# Side-chain variants of a minibinder against an actinomycete killer suppression protein

The target is a killer suppression protein from Actinomycetes. Its binding site is a mostly helical surface, with some loop residues, that mixes nonpolar and charged side chains.

Target sequence: MRVDFANARLRDTCATDKAMVRAFGPVRARRLQLRLQHLRVAESLAELRELGGHPHELTGDRKGAIAVNLDGPYRLIMRPLDASGDVIAPPIDWGAVEAVVIDDVVDYH

Starting binder, 63 residues: HLTPLQNQIIATEMLLAIVRLKKMKREGTGGLDPEEAQKKIDEIEKILINNPNMKEYYDEYAS

The predicted pose of the binder on its target:
Amino acid sequence: MRVDFANARLRDTCATDKAMVRAFGPVRARRLQLRLQHLRVAESLAELRELGGHPHELTGDRKGAIAVNLDGPYRLIMRPLDASGDVIAPPIDWGAVEAVVIDDVVDYH
Amino acid sequence: HLTPLQNQIIATEMLLAIVRLKKMKREGTGGLDPEEAQKKIDEIEKILINNPNMKEYYDEYAS
Repeated sequence: MRVDFANARLRDTCATDKAMVRAFGPVRARRLQLRLQHLRVAESLAELRELGGHPHELTGDRKGAIAVNLDGPYRLIMRPLDASGDVIAPPIDWGAVEAVVIDDVVDYH
Repeated sequence: HLTPLQNQIIATEMLLAIVRLKKMKREGTGGLDPEEAQKKIDEIEKILINNPNMKEYYDEYAS
């Protein structure tokens, strides 16, 4: 599916394996590379849900965002996009989502 | 002698094939007999499980 980035710094960090390793260290970078590959090859969020890493909708302050596991307490945060590139508000039809924007890598301590 | 990145790429495509075969079997689509779809799933799973460099990807998928 299409993968956009919320800002240029995040896009540049995720552009190469070396940049990801520099930003996050080798263990987290390897998990991030895997999740980005799952996103690229999956046709929809419904397919992404089947590939592991526990993709799920967030609640509270991040309602409408989706998290997927990296290493330990770290998560990749994204928002679903429609065909026009606009963020989809809940309820989210996972089978209809074919684009996302990557927002952040966060620590869920 | 595959690199870690090559193992990740290949394992991801194999898991995606399993996901799509399971969907075809569940929905009765793709013109494939459910028993033949299951045989293909089983063969792909054997490869992932028996390769020490790919098993971690299968285990996360299956957990």

Binder helix 1 runs past target L34, Q37, H38 and V41 toward the acidic E43, E47 and E50, while binder helix 3 meets target R30, R31, L34 and R35. All structures and effects on binding described here are computed estimates, not measured results. Each variant is made from and compared with the baseline, the best design up to that point.

## Trial 1: R20N

The sequence containing R20N is predicted to bind the target far more loosely than the baseline. Binder R20, on helix 1, lies against target E43 and E47 and forms salt bridges with them, whereas N20 only grazes E47. The short, neutral amide probably lacks the reach and charge that this acidic patch favors. R20 is retained.

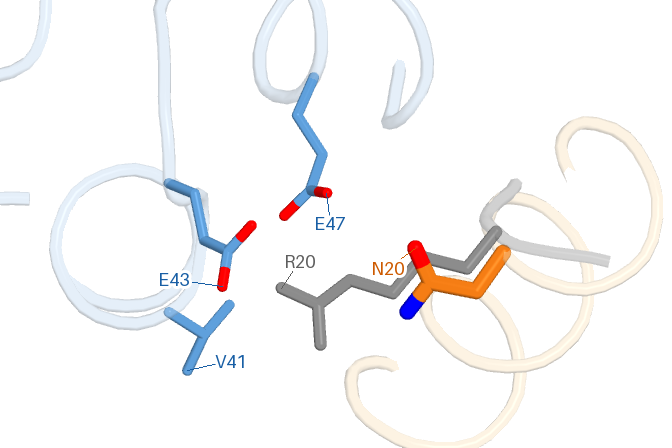
R20N near target V41, E43 and E47, with the old side chain gray, the new one orange and target residues blue. Throughout, dashed lines are the polar contacts of just the one model drawn; the text counts only contacts that most of the models share.

## Trial 2: E60L

The E60L variant and the baseline are predicted to bind about equally. On helix 3, binder E60 forms salt bridges with target R31 and R35; L60 simply rests against R31. Binder Y61 gains contact with target L51, while binder Q8 loses its hydrogen bond to target Q37. New packing may offset the lost polar interactions. The baseline is unchanged.

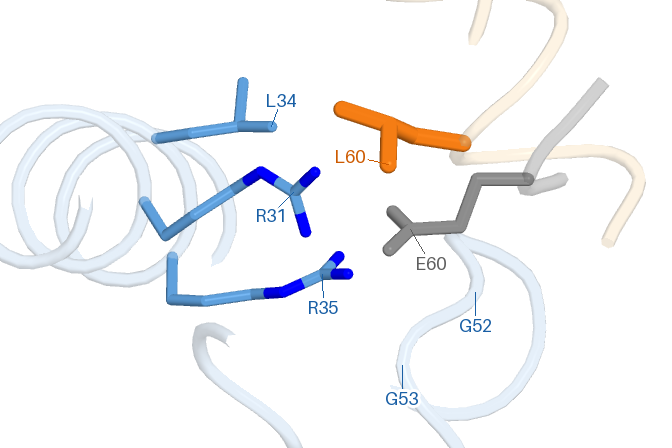
E60L with target R31, L34, R35, G52 and G53.

## Trial 3: E60M

If E60M is engineered into the binder, the target is expected to find it a far looser partner. Binder M60 trades the salt bridges for packing against target R31 and L34, with the same changes elsewhere as leucine. The contacts do not explain why methionine fares so much worse. E60 stays.

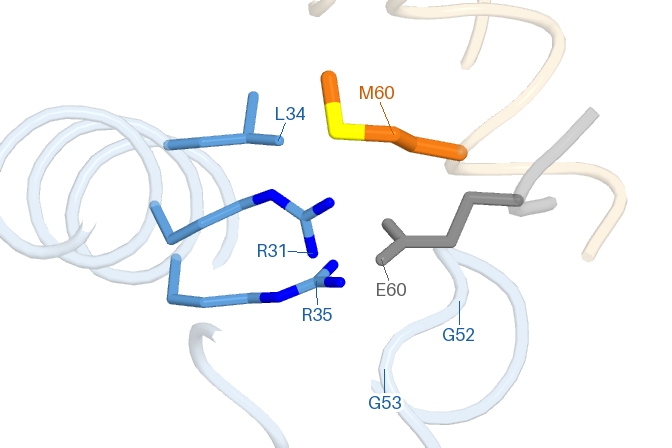
E60M with target R31, L34, R35, G52 and G53.

## Trial 4: L15I

The sequence containing L15I is modelled to bind with essentially unchanged tightness. At this helix 1 position, leucine and isoleucine alike only brush target L51. Their matching size and nonpolar character probably make them interchangeable here. The mutation is not carried forward.

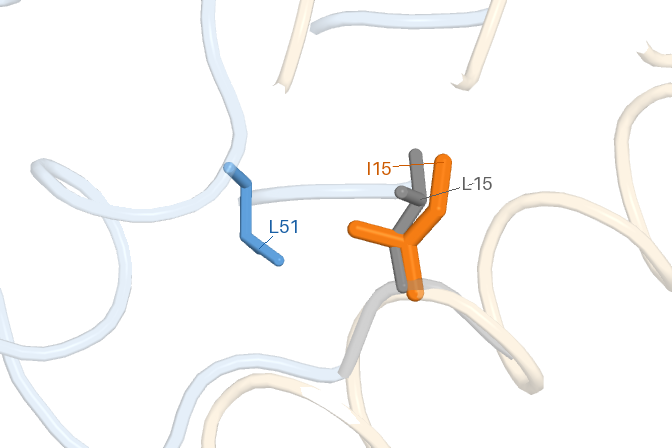
L15I beside target L51.

## Trial 5: Q8Y

Compared with the baseline, the Q8Y variant is predicted to bind more weakly. Binder Q8, on helix 1, contacts target L34 and hydrogen-bonds to Q37. Y8 instead hydrogen-bonds to target D17 and lies against Q33, L34 and Q37. The broader contact does not account for the decline, though the rigid ring may be awkward to accommodate. The baseline stands.

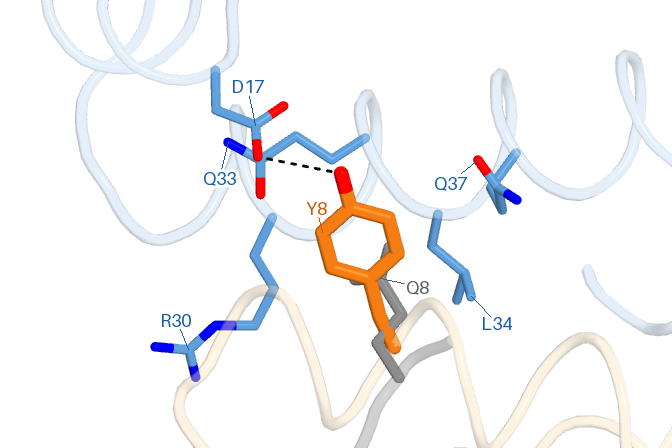
Q8Y among target D17, R30, Q33, L34 and Q37.

## Trial 6: T12V

With T12V built in, the binder is expected to be a tighter partner for the target. V12, on helix 1, sits against target Q37 and H38 as threonine does, and a backbone hydrogen bond appears between binder I9 and target Q37. Valine keeps threonine's branched shape but replaces its hydroxyl with a methyl, which is plausibly easier to bury. T12V enters the baseline.

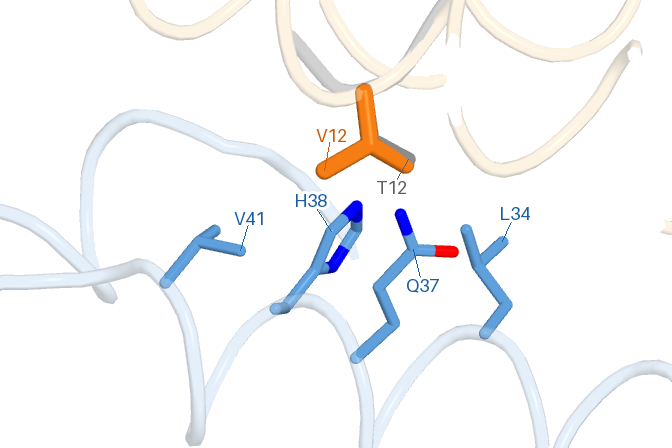
T12V with target L34, Q37, H38 and V41.

## Trial 7: R26K

The sequence containing R26K is predicted to bind about as tightly as the baseline. Neither arginine nor lysine at this helix 1 position makes lasting contact with the target, and the positive charge is conserved, which probably explains the indifference. R26 is kept.

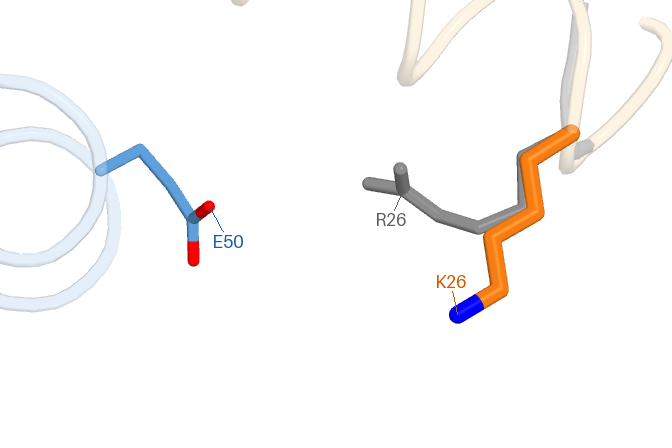
R26K shown with target E50.

## Trial 8: L16Y+E60A

Against the baseline, the L16Y+E60A variant is computed to bind far more weakly. Binder L16 originally touches target V41 and E47, and binder E60 pairs with target R31 and R35. The variant cannot be placed reliably on the target, so its contacts are unknown. Crowding by tyrosine, loss of the acid, or both could be responsible. Neither mutation is adopted.

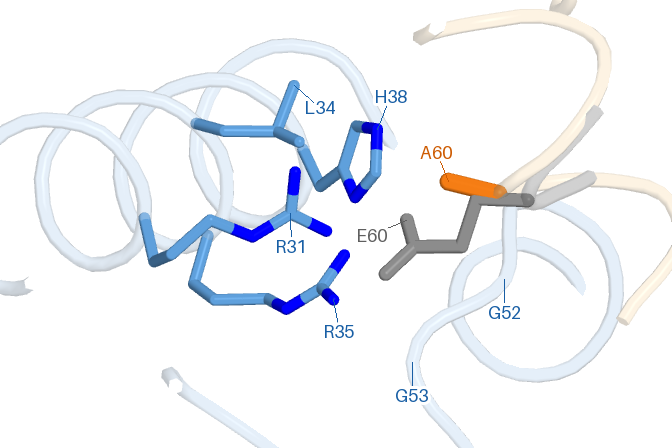
E60A, with the variant laid onto the earlier design's pose, near target R31, L34, R35 and H38.

## Trial 9: Y57R+E60F

If Y57R+E60F is introduced, the target is expected to find the binder a far looser partner. In the baseline, binder Y57 covers target L34 and binder E60 bridges to target R31 and R35; the variant has no well-defined binding orientation. Adding positive charge to helix 3 while removing negative charge may repel the target's arginines, although the mutations cannot be judged separately. Both are discarded.

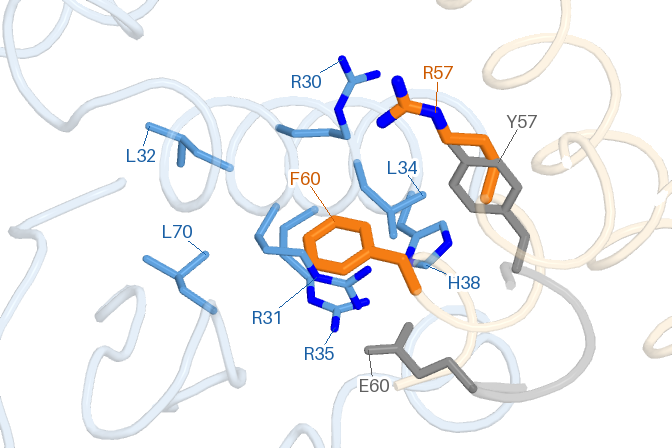
Y57R+E60F, superimposed on the earlier design's pose, near target R30, R31, L34 and R35.

## Trial 10: P4L+V19K

The sequence containing P4L+V19K is predicted to bind far more loosely. On baseline helix 1, P4 skims target R30 and V19 rests against target E50. The variant's placement is too uncertain to assign contacts. Lysine might seem suited to a neighboring glutamate, but the cause of the decline is unresolved and could lie with either mutation. The baseline is retained.

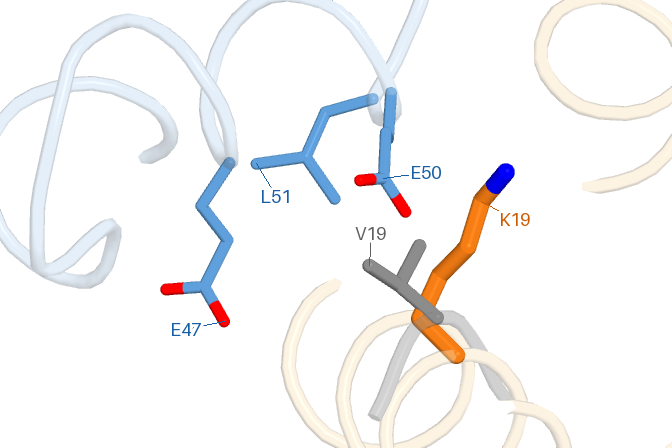
V19K with target E47, E50 and L51.

## Trial 11: V12L

Relative to the baseline, the V12L variant is modelled to bind far more weakly. Binder L12 keeps valine's contacts with target Q37 and H38 and extends to V41 and L51, but the backbone hydrogen bond between binder I9 and target Q37 disappears. The larger side chain may wedge the helices apart, suggesting that this spot needs compactness as well as hydrophobicity. V12 stays.

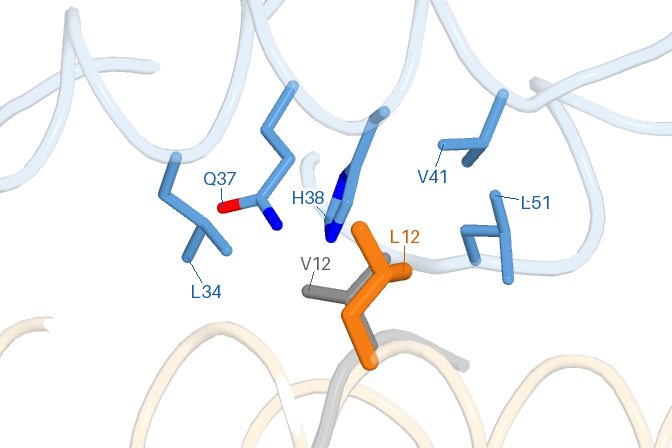
V12L among target L34, Q37, H38, V41 and L51.

## Trial 12: Q8M

Engineering Q8M into the binder is expected to give the target a tighter partner. Binder M8 gives up glutamine's hydrogen bond to target Q37 and lies along Q33, L34 and Q37. The backbone hydrogen bond between binder I9 and target Q37 is also lost, as is the contact of binder L16 with target E47. Flexible, nonpolar methionine may fit this surface better than either glutamine or tyrosine. Q8M joins T12V in the baseline.

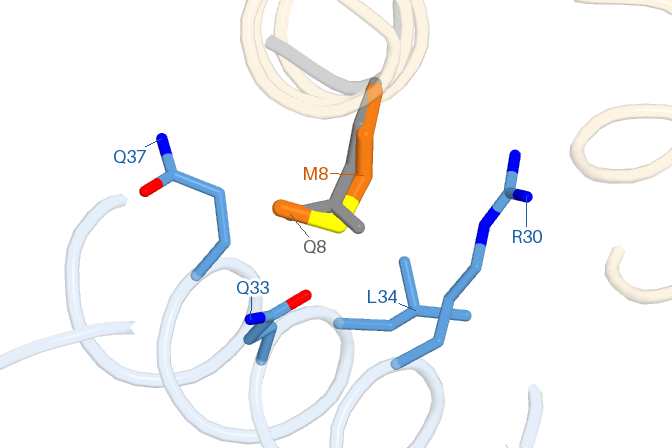
Q8M with target R30, Q33, L34 and Q37.

## Trial 13: R20V

The sequence containing R20V is predicted to bind the target more loosely. The salt bridges to target E43 and E47 vanish, and binder V20 finds no stable partner. Binder L16 regains contact with target E47, while binder M8 loses contact with target Q37. As with asparagine, the likely cost is removal of a long, positive side chain from the acidic patch. R20 is kept.

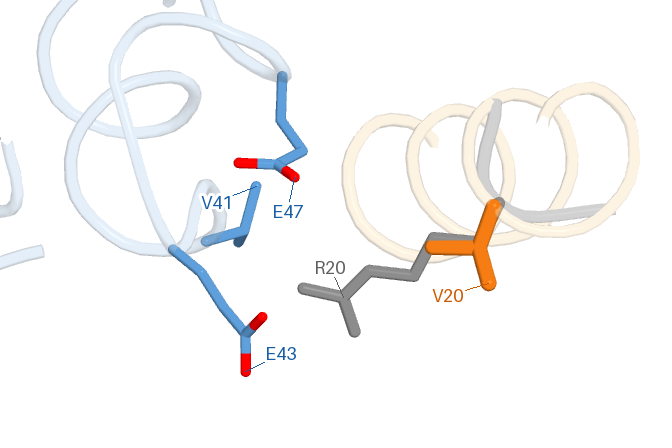
R20V near target V41, E43 and E47.

## Trial 14: V19R+R20Y

Set against the baseline, the V19R+R20Y variant is computed to bind far more weakly. Binder R19 keeps valine's contact with target E50 and adds a salt bridge, but binder Y20 no longer engages target E43 or E47. On helix 3, E56 loses its salt bridge to target R30, and Y61 its contact with target L51. The relocated arginine apparently cannot compensate for these losses. The pair is not adopted.

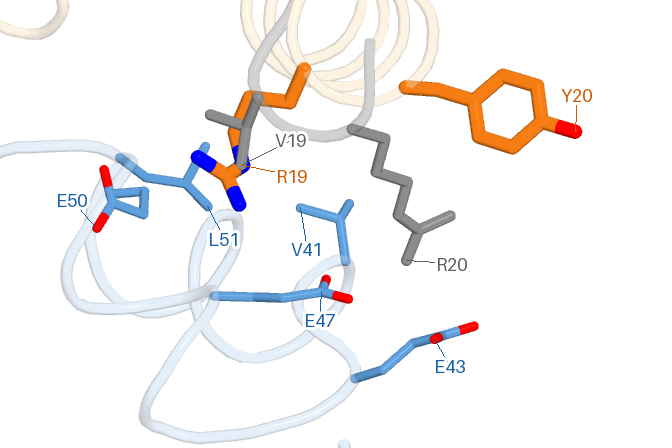
V19R+R20Y with target V41, E43, E47, E50 and L51.

## Trial 15: L15A

If L15A is introduced, the binder is expected to become a far looser partner. Like leucine, binder A15 has only marginal contact with target L51, and binder Y57 gains packing against target R30, so the contacts do not explain the drop. Since isoleucine is tolerated, nonpolar bulk here may support the binder's own helical bundle. L15 remains.

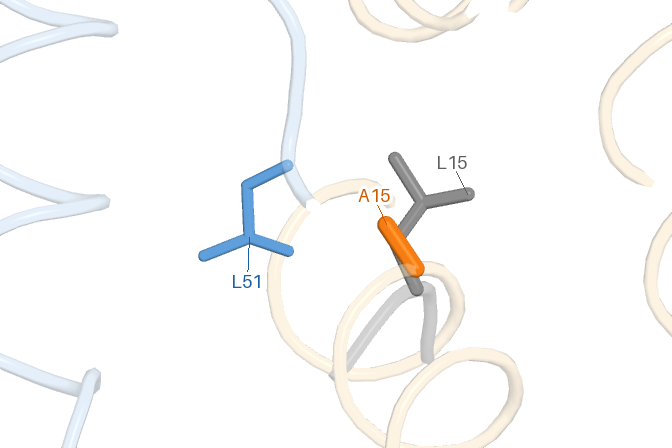
L15A beside target L51.

## Trial 16: Y57F+Y61F

The sequence containing Y57F+Y61F is predicted to bind with about the same tightness. Binder F57 still covers target L34 but lacks tyrosine's hydrogen bond to R30; binder F61 keeps target L51 but leaves E50. Binder M8 also loses contact with target Q37. The rings on helix 3 seem to matter more than their hydroxyls. The baseline keeps its tyrosines.

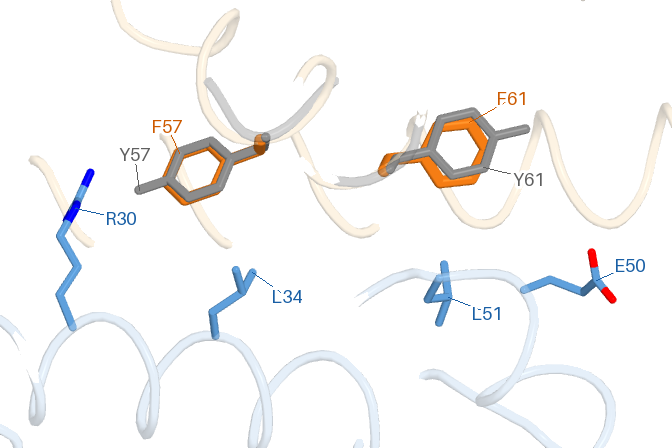
Y57F+Y61F with target R30, L34, E50 and L51.

## Trial 17: D33T+E60D

Compared with the baseline, the D33T+E60D variant is predicted to bind more tightly. Binder loop position 33 has no persistent target contact before or after. In this baseline, binder E60 pairs with target R35 and hydrogen-bonds to the G53 backbone; D60 forms salt bridges with target R31 and R35 and touches L34. Binder V19 gains contact with target L51, and binder S63 gains a backbone hydrogen bond with target H54. The shorter acid may seat helix 3 more closely, but a contribution from D33T cannot be excluded. Both mutations enter the baseline.

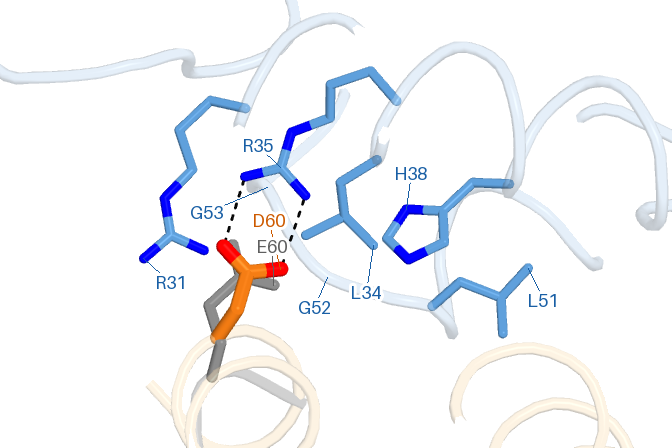
E60D among target R31, L34, R35, H38, L51 and G53.

## Trial 18: Y61F

With Y61F engineered in, the target is expected to find the binder an essentially unchanged partner. Either ring at binder position 61 leans on target L51, again suggesting that the hydroxyl adds little to this nonpolar contact. The mutation is not carried forward.

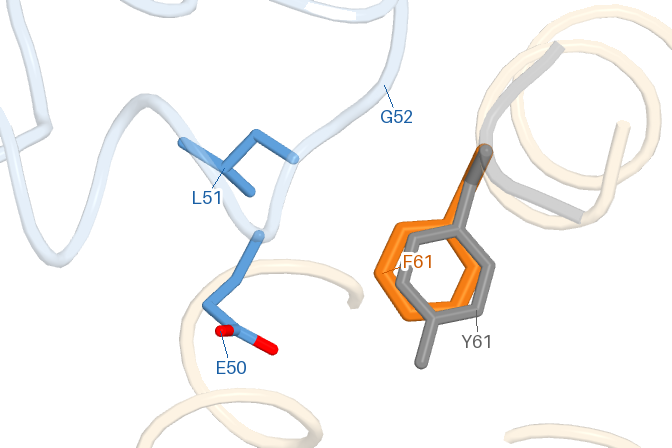
Y61F near target E50, L51 and G52.

## Trial 19: V19N+D60L

The sequence containing V19N+D60L is predicted to bind far more loosely. Binder N19 exchanges packing against target E50 and L51 for a hydrogen bond to the E50 backbone. Binder L60 loses the salt bridges to target R31 and R35 and only grazes R31 and L34. Binder I9 gains contact with target Q37, but binder V12 and S63 disengage from target V41 and H54, respectively. Leucine's tolerance at position 60 in trial 2 casts suspicion on V19N, though that baseline differs and neither mutation is isolated here. Neither is kept.

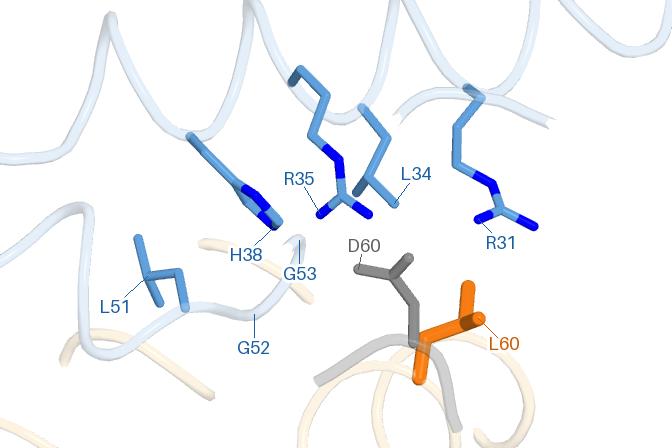
D60L among target R31, L34, R35, H38, L51 and G53.

## The resulting design and the target's preferences

The best design is the trial 17 variant, carrying Q8M+T12V+D33T+E60D. It is predicted to bind far more tightly than the start, and its interface is modelled with confidence.

Final sequence: HLTPLQNMIIAVEMLLAIVRLKKMKREGTGGLTPEEAQKKIDEIEKILINNPNMKEYYDDYAS

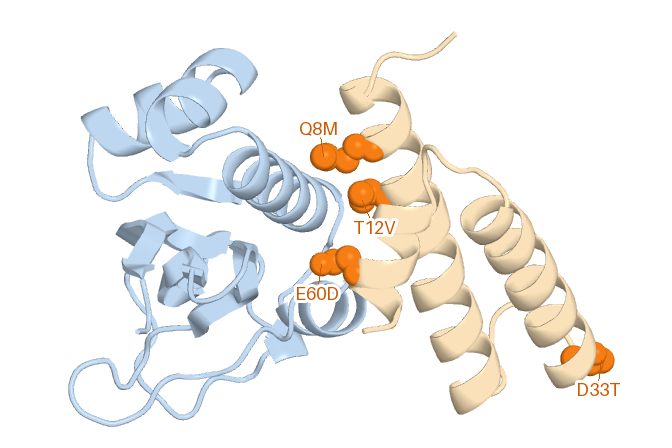
The whole final complex, with the target pale blue, the binder pale orange and side chains that differ from the start as orange spheres.

On binder helix 1, the predictions favor a nonpolar face of well-matched side chains: flexible methionine at position 8 against target Q33 and L34, and compact valine at 12 against target Q37, H38 and V41. Binder L16 and V19 continue this face over target V41, E50 and L51, although neither is varied alone. Binder position 15 favors the bulk of leucine or isoleucine despite little direct contact, and position 20 favors arginine, which reaches target E43 and E47.

On binder helix 3, the favored design presents acids to the target's arginines, with E56 facing target R30 and D60 facing target R31 and R35. The evidence for aspartate comes only alongside D33T, and leucine can stand in for E60 in the starting design. Aromatic rings at binder positions 57 and 61 cover target L34 and L51, with tyrosine and phenylalanine serving about equally.

The predictions disfavor binders with tyrosine at 8, leucine at 12, alanine at 15, short neutral residues at 20 or methionine at 60. Every paired change that replaces V19 or removes the acid at 60 also fares much worse. Touching more of the target is not sufficient: predicted affinity appears to depend on side chains whose size and charge suit the local surface.